# A minibinder against an archaeal acetyl-CoA synthetase

The target was acetyl-CoA synthetase from Hadesarchaea archaeon DG-33, possibly a single domain of it.

Target sequence: MSRAAREVRYPIVLKIASPDITNKSEAKGVKVGLTSELELRQSFDELIDNARAYKPDAKILGVTIQEYLPPAREVIVGALQDPSFGATVMFGLGGVWVEVLKDISFRLAPLNAEDAREMIQEIKGYPVLAGIQRAPPADIDALVNIIQKVGQLAHEFPEITEIDLNPIFVFDNGKGAVTADARIVLGRRK

Starting binder: SDEVEYEYEVVIEILSPGGTEVKTIPSDMKSADEVLDLVREIAKNIDPDEEVVIELRRVRRRRRR

This is the structural model for those sequences.
Amino acid sequence: MSRAAREVRYPIVLKIASPDITNKSEAKGVKVGLTSELELRQSFDELIDNARAYKPDAKILGVTIQEYLPPAREVIVGALQDPSFGATVMFGLGGVWVEVLKDISFRLAPLNAEDAREMIQEIKGYPVLAGIQRAPPADIDALVNIIQKVGQLAHEFPEITEIDLNPIFVFDNGKGAVTADARIVLGRRK
Amino acid sequence: SDEVEYEYEVVIEILSPGGTEVKTIPSDMKSADEVLDLVREIAKNIDPDEEVVIELRRVRRRRRR
């Protein structure tokens, strides 16, 4: 446990592992959003105790540890080599915003932080990131950083023909962003 | 109930006149920095004849019973 706990990327979910416990919620066998090794150790013991209280004769195999991606807004950052303009960076929200509504902004690479911030704010869907209906702002600074790095890379290496970070999960302000899937193509320039 | 666990992998496909090579690297890589550092390293060393496709993706796994 302690070695696994040190190697885990927080936050995490813990779940009781037992073939005899089918409804883990009823058994109080799930803990979400743990942010430290200390919380993990305390919750591990609590989950075992809860399982014993729920079903004293349950066969307990242990506790599973899984990375927890908290609820997050999705964005896409991409780059391509435009025949006319060179390295170009794209930004948008995921899903229907991009695929149906074509709510995408563009900038030539490389970008300074102000350019990156402006392209984020230009999309029609920006209120989702700014925070609507009591939602806090998303971590815009994390997105600015990602956009700048993507732009620098595409500018520096013209052989990179495509960068597609989709989705990026952006969390609340100050809590960062992660790239959940990515596709990058490098090839011969002709 | 059924639990779906995600793990991550980096898949690198290298296409060249001599054929296609595929490497798969188990990974917990999630940050854009980590992905872009890998891309930079590959870009520095790419042969003019080569085309490389790099994917970071979530891999759906069923827990072994």
């Amino acid at each position: 446990m302690s070695r696994a706990a040190r190697e885990v990327r927080y936050p995490i979910v813990l779940k009781i592992a037992s073939p005899d416990i089918t409804n883990k919620s009823e058994a109080k066998g799930v803990k979400v959003g743990l942010t430290s090794e200390l919380e993990l150790r305390q919750s591990f013991d609590e989950l075992i105790d809860n399982a014993r209280a729920y079903k004293p004769d349950a066969k307990i195999l242990g506790v599973t540890i899984q990375e927890y991606l908290p609820p997050a807004r999705e964005v896409i950052v991409g780059a391509l080599q435009d025949p006319s303009f060179g390295a170009t960076v794209m930004f948008g929200l995921g899903g229907v915003w991009v695929e149906v509504l074509k709510d995408i902004s563009f900038r030539l690479a490389p970008l300074n932080a102000e350019d990156a911030r402006e392209m984020i704010q230009e999309i029609k869907g920006y209120p989702v990131l700014a925070g609507i209906q009591r939602a806090p702002p998303a971590d815009i600074d994390a997105l600015v950083n990602i956009i700048q790095k993507v732009g620098q890379l595409a500018h520096e290496f013209p052989e990179i023909t495509e960068i597609d970070l989709n989705p990026i999960f952006v969390f609340d302000n100050g809590k960062g962003a992660v790239t959940a899937d990515a596709r990058i193509v490098l090839g011969r320039r002709k | 109930s059924d639990e779906v666990e995600y793990e991550y992998e980096v898949v690198i496909e290298i296409l060249s006149p001599g054929g296609t090579e595929v490497k798969t690297i188990p990974s917990d890589m999630k940050s854009a920095d980590e992905v872009l550092d890998l891309v930079r390293e590959i870009a520095k060393n790419i042969d003019p004849d080569e085309e490389v496709v790099i994917e970071l993706r979530r891999v759906r796994r069923r827990r072994r019973r």

Every structure and binding effect described here was predicted by computer rather than measured.

## The helix and the neighboring strand

The first trial made A32->Q + L56->H in the starting binder, the initial template. A32, in the binder's helix, rested against target I146, while L56, in its third strand, formed a backbone hydrogen bond with target A182. The variant was expected to be a weaker binder. Both contacts survived, but hydrogen bonds to target T179 and R188 disappeared elsewhere. The polar replacements may have suited their largely nonpolar surroundings poorly.

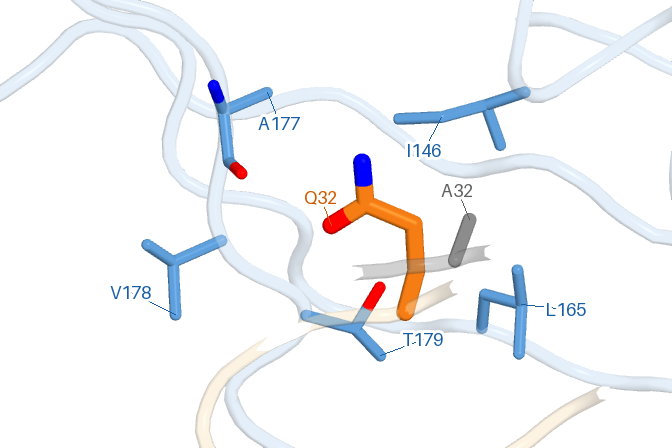
A32->Q beside target I146, L165 and T179, with the old side chain gray, the new one orange and target residues blue. The close-ups each come from a single predicted structure, whose polar contacts are dashed; the discussion ignores those that don't recur across predictions.

Next came A32->V + R40->K. Besides the alanine's contact with target I146, this involved a helix arginine that lay on target L153 and F157 and formed a salt bridge with E156. A stronger binder was expected, and both mutations entered the template. V32 reached target T179 as well as I146, while K40 kept the packing without the bridge. Better filling by valine was a plausible cause, though the pair was not separated.

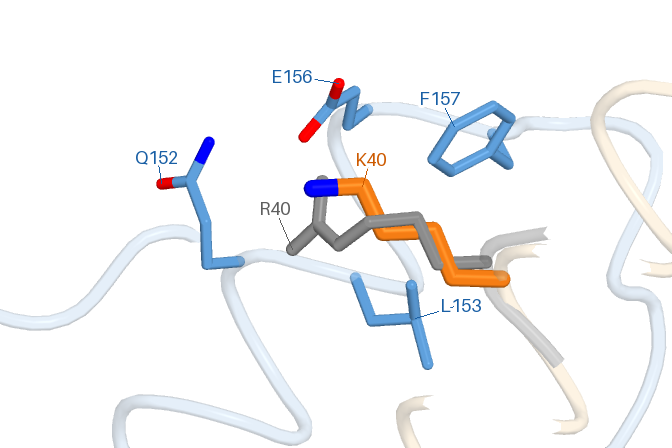
R40->K near target L153, E156 and F157.

In K44->N + R57->W, the helix lysine had leaned on target F157, and the strand arginine had only grazed target A180 and D181. The result was expected to be a much weaker binder. The new residues touched the same partners, so the contacts left the decline unexplained.

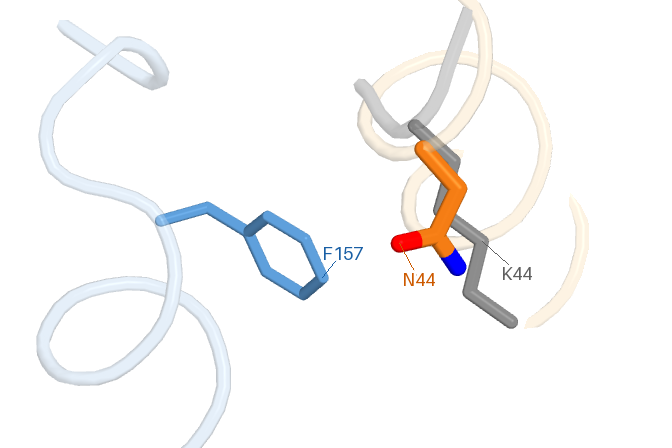
K44->N beside target F157.

E3->N + V32->A changed a loop glutamate with no lasting target contact and removed the valine lying on target I146 and T179. This design was expected to be a weaker binder. A32 no longer reached T179, the binder shifted, and its V39 left target L153. Since N3 also touched nothing steadily, the missing valine methyl groups were the likelier cause.

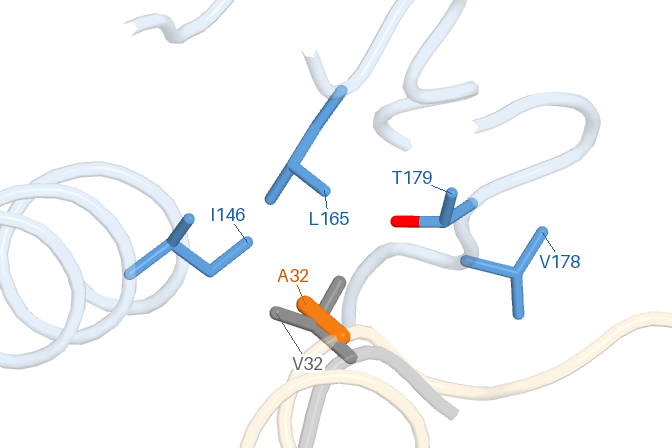
V32->A among target I146, L165 and T179.

Y8->L + L56->F replaced a first-strand tyrosine resting on target A180 and a leucine that touched target T179 and hydrogen-bonded to A182. The expectation was a much weaker binder. L8 scarcely reached the target, while F56 kept the backbone bond and packed against A182 and I184 instead. Either the lost tyrosine contact or the bulkier ring at 56 could have been responsible.

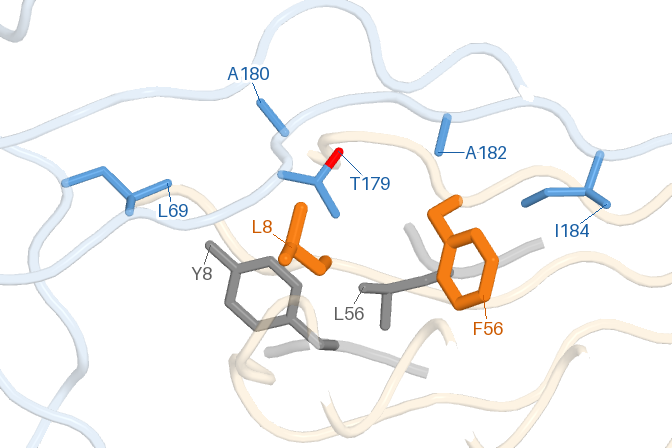
Y8->L + L56->F near target T179, A180, A182 and I184.

Before I46->L + R58->F, the loop isoleucine sat on target L186, and the strand arginine held target D181 through a salt bridge and a hydrogen bond. This variant was expected to be a much weaker binder. L46 added contact with target E159, and binder E51 found target R189, but F58 merely lay on A180. Losing the charge pair with D181 probably outweighed those gains.

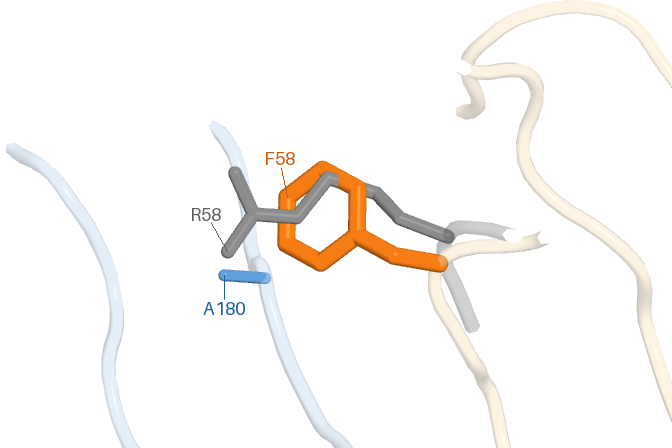
R58->F near target A180, with the old binder overlaid on the new pose.

## The surface around target I146 and T179

E5->H + V32->L altered a loop residue without stable contacts and enlarged the valine facing target I146 and T179. A weaker binder was expected. L32 additionally reached target L165, but the binding position moved and binder L36 lost target V150. Leucine may have been too large to fit without displacing the helix.

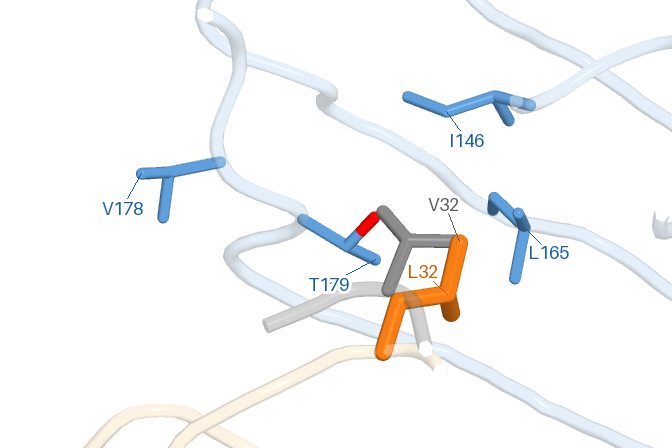
V32->L among target I146, L165 and T179.

V32->N + E55->Q targeted the same valine and a strand glutamate that packed against target R183 and formed a salt bridge with it. The design was expected to be a much weaker binder. N32 hydrogen-bonded to target T179 and the backbone of A177, Q55 kept only the packing, and the binder shifted. The new bonds perhaps failed to repay the cost of stripping water from an amide, although the lost bridge could also have contributed.

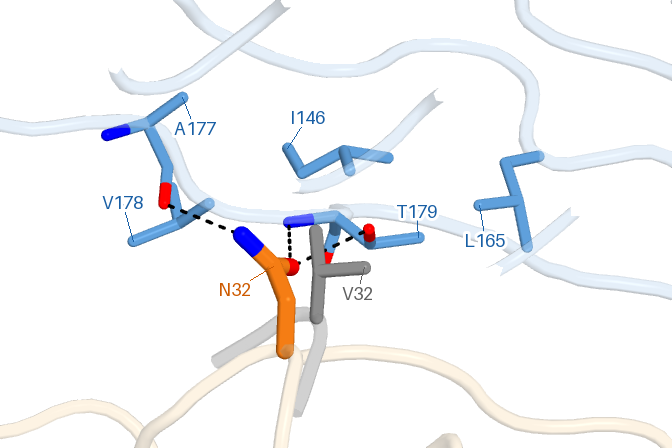
V32->N near target I146, A177 and T179.

V32->S + R58->D exchanged both the valine on target I146 and T179 and the arginine paired with target D181. Here too, a much weaker binder was expected. S32 hydrogen-bonded to T179, while D58 made backbone hydrogen bonds but no salt bridge. As the binder moved, its V39 lost target L153 and I160, and its I42 lost target L186. Poorer nonpolar packing and an acid placed near D181 were both plausible penalties.

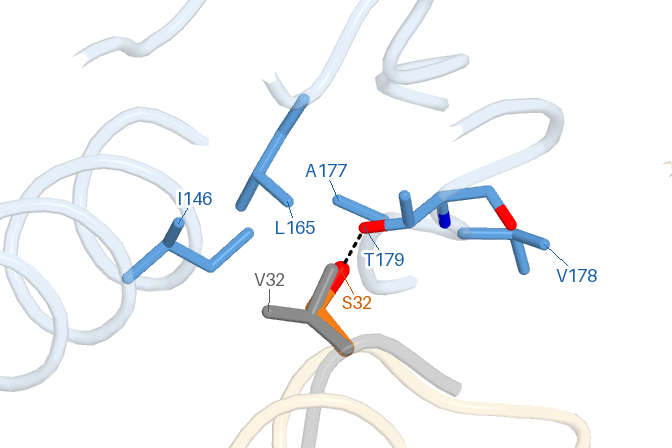
V32->S near target I146, V178 and T179.

## The loops and the strand's charged residues

M29->E + R63->L replaced a loop methionine touching target V178 and a tail arginine with no persistent partner. The outcome was expected to be a weaker binder. E29 made no steady contact, while L63 settled against target V63. The new tail contact apparently did not make up for changes elsewhere, including the loss of the methionine's packing.

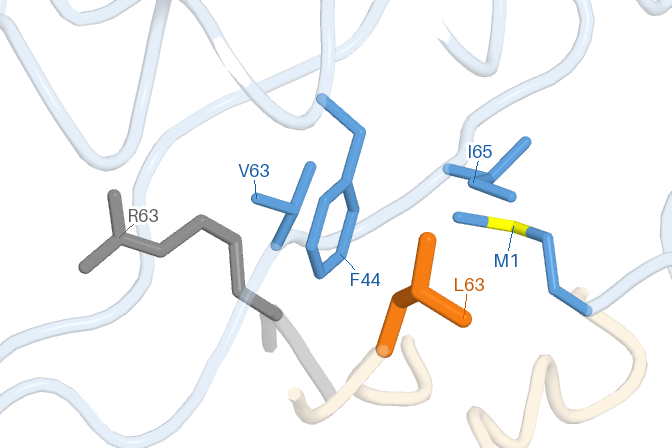
R63->L near target F44, V63 and I65, with the old binder overlaid on the new pose.

E3->Q + M29->Y again varied the unengaged glutamate and the methionine on target V178. This variant was expected to be a weaker binder as well. Neither new residue held on to the target, suggesting that flexible methionine reached a surface that glutamate and tyrosine could not use.

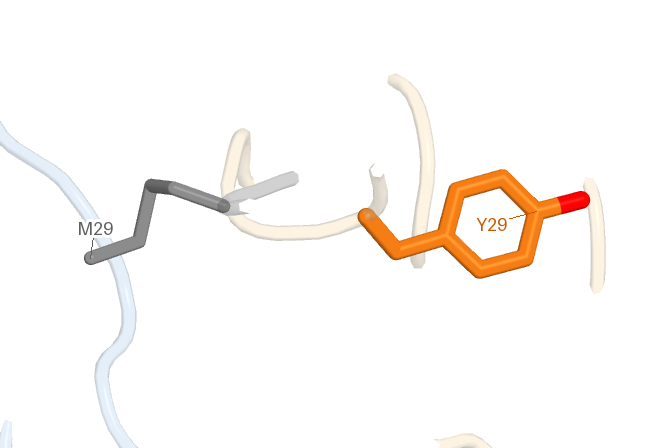
M29->Y, with the old binder overlaid on the new pose and no target residue close enough to show.

With K44->Y + R63->A, the lysine on target F157 and the free tail arginine were replaced. The design was expected to be an equally good binder, and the template was kept. Y44 still lay on F157, A63 formed a backbone bond with target V63, and binder A43 lost target I160. An aromatic ring could apparently stand in for lysine's hydrocarbon stem.

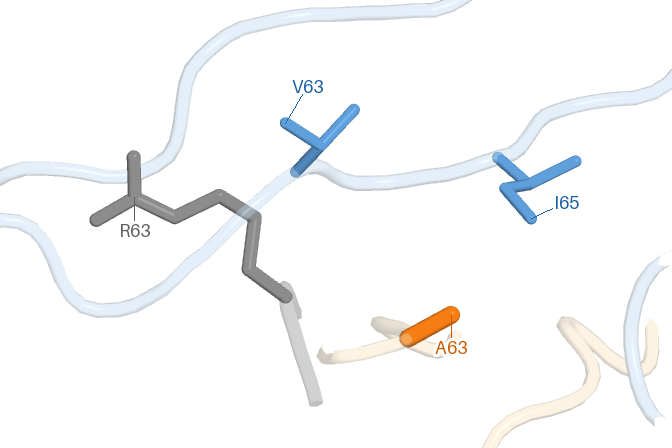
R63->A near target V63 and I65, with the old binder overlaid on the new pose.

E50->A + R58->Q changed a loop glutamate that just brushed target L186, G187 and R188, together with the arginine bound to target D181. A much weaker binder was expected. A50 remained marginal, Q58 lost both links to D181, and binder I42 left target L186. With every replacement of R58 faring badly, its positive charge looked important.

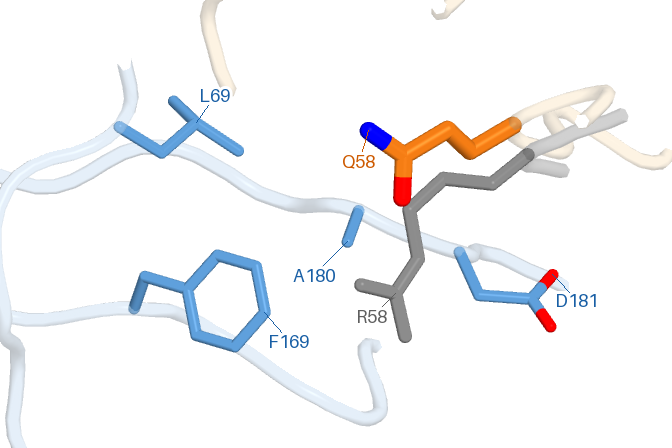
R58->Q near target A180 and D181.

E55->K + R63->A reversed the charge paired with target R183 and shortened the unattached tail residue. The variant was expected to be a comparable binder and was not adopted. K55 sat close to the like-charged R183 and A63 had no steady partner, while binder E51 gained a bridge to target R189. The bridge at 55 thus seemed dispensable or compensated, which pointed to N32 as the larger problem in V32->N + E55->Q.

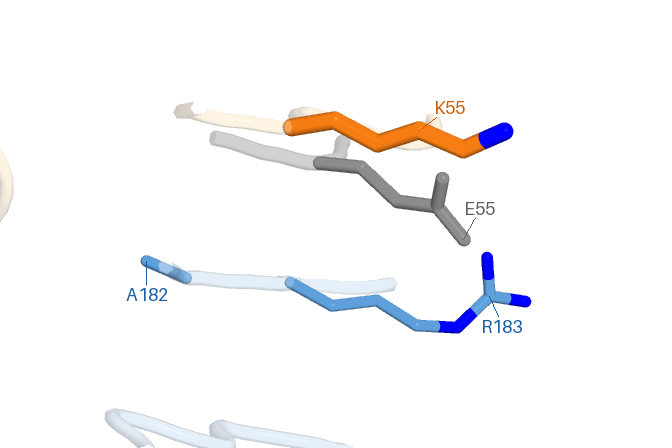
E55->K near target A182 and R183.

## Along the target strand from T179 to L186

K30->G + V35->L involved two residues that had only skimmed the target, the loop lysine near V178 and T179 and the helix valine near T179, A182 and I184. The design was expected to be a stronger binder and became the template. G30 made a backbone hydrogen bond with T179, as K30 had in the starting design, and L35 packed against I184. Glycine may have eased the loop into place while leucine filled a gap, but their shares could not be separated.

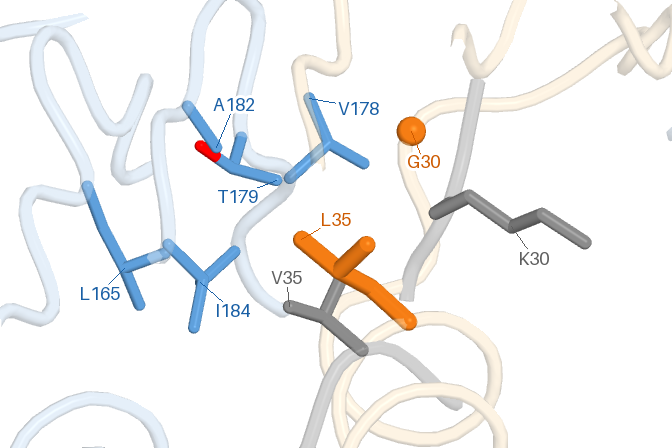
K30->G + V35->L near target V178, T179, A182 and I184.

E3->D + E55->D shortened two glutamates, one brushing target V63 and T64, the other packed and paired with target R183. A similar binder was expected, so the template stood. D3 had no steady contact, and D55 kept the bridge while binder V53 took over the packing on R183. Side-chain length seemed to matter little here.

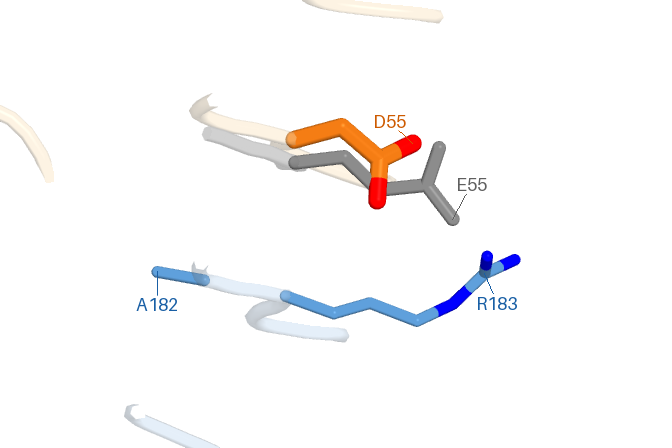
E55->D near target A182 and R183.

Y6->F + V52->L changed a loop tyrosine without lasting contacts and a strand valine that packed on target L186 and bonded to its backbone. This design was expected to be a weaker binder. F6 stayed unengaged and L52 kept both interactions, but the binder shifted and its I42 lost L186. The larger leucine may have crowded that shared contact.

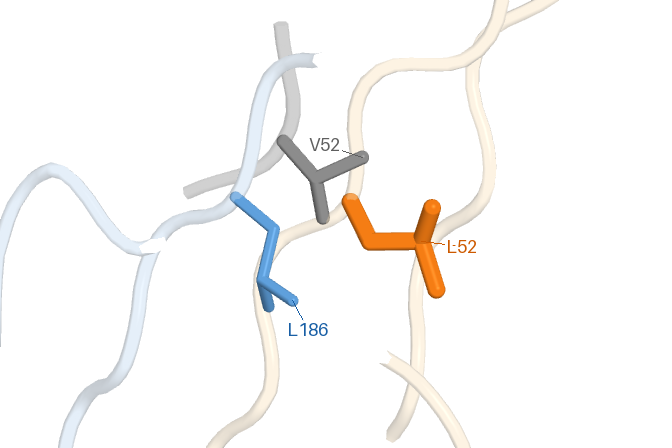
V52->L beside target L186.

## What the target favored

The best design carried K30->G + A32->V + V35->L + R40->K. It was expected to be a much stronger binder than the starting one, and its interface was predicted with confidence.

Final binder: SDEVEYEYEVVIEILSPGGTEVKTIPSDMGSVDELLDLVKEIAKNIDPDEEVVIELRRVRRRRRR

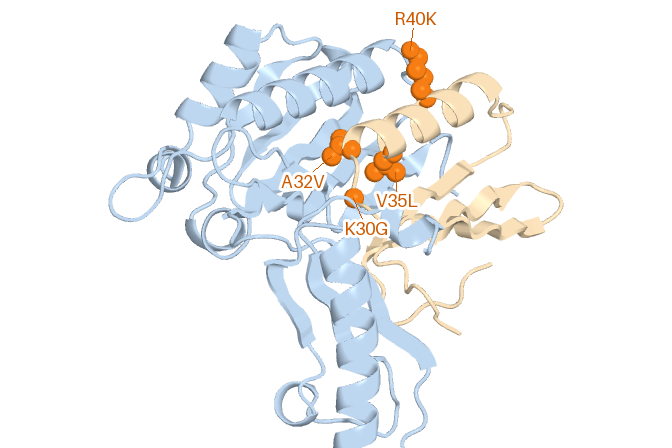
The final complex, with the target pale blue, the binder pale orange and the side chains changed from the start as orange spheres.

The predictions favored a binder that paired its backbone with the target's strand and covered the adjacent nonpolar surface with a helix. Binder G30, V52, I54 and L56 hydrogen-bonded to target T179, L186, I184 and A182, respectively. Binder L35, L36, V39, I42, A43 and I46 supplied aliphatic packing across target L153, F157, I160, I184 and L186. The stems of binder K40 and K44 lay on F157, and D33 paired with target K149.

Fit appeared to matter more than added contacts. The favored choices were a compact, branched valine at binder position 32, leucine at 35, methionine at 29 and tyrosine at 8. Arginine was preferred at 58, although its bridge to target D181 was not a steady feature of the final model. Positions 55 and 63 tolerated change. Because mutations came in pairs, the cautions remain inferences, but the predictions argued against polar, smaller or larger residues at 32, extra bulk at 52, rings at 56 and removal of the positive charge at 58.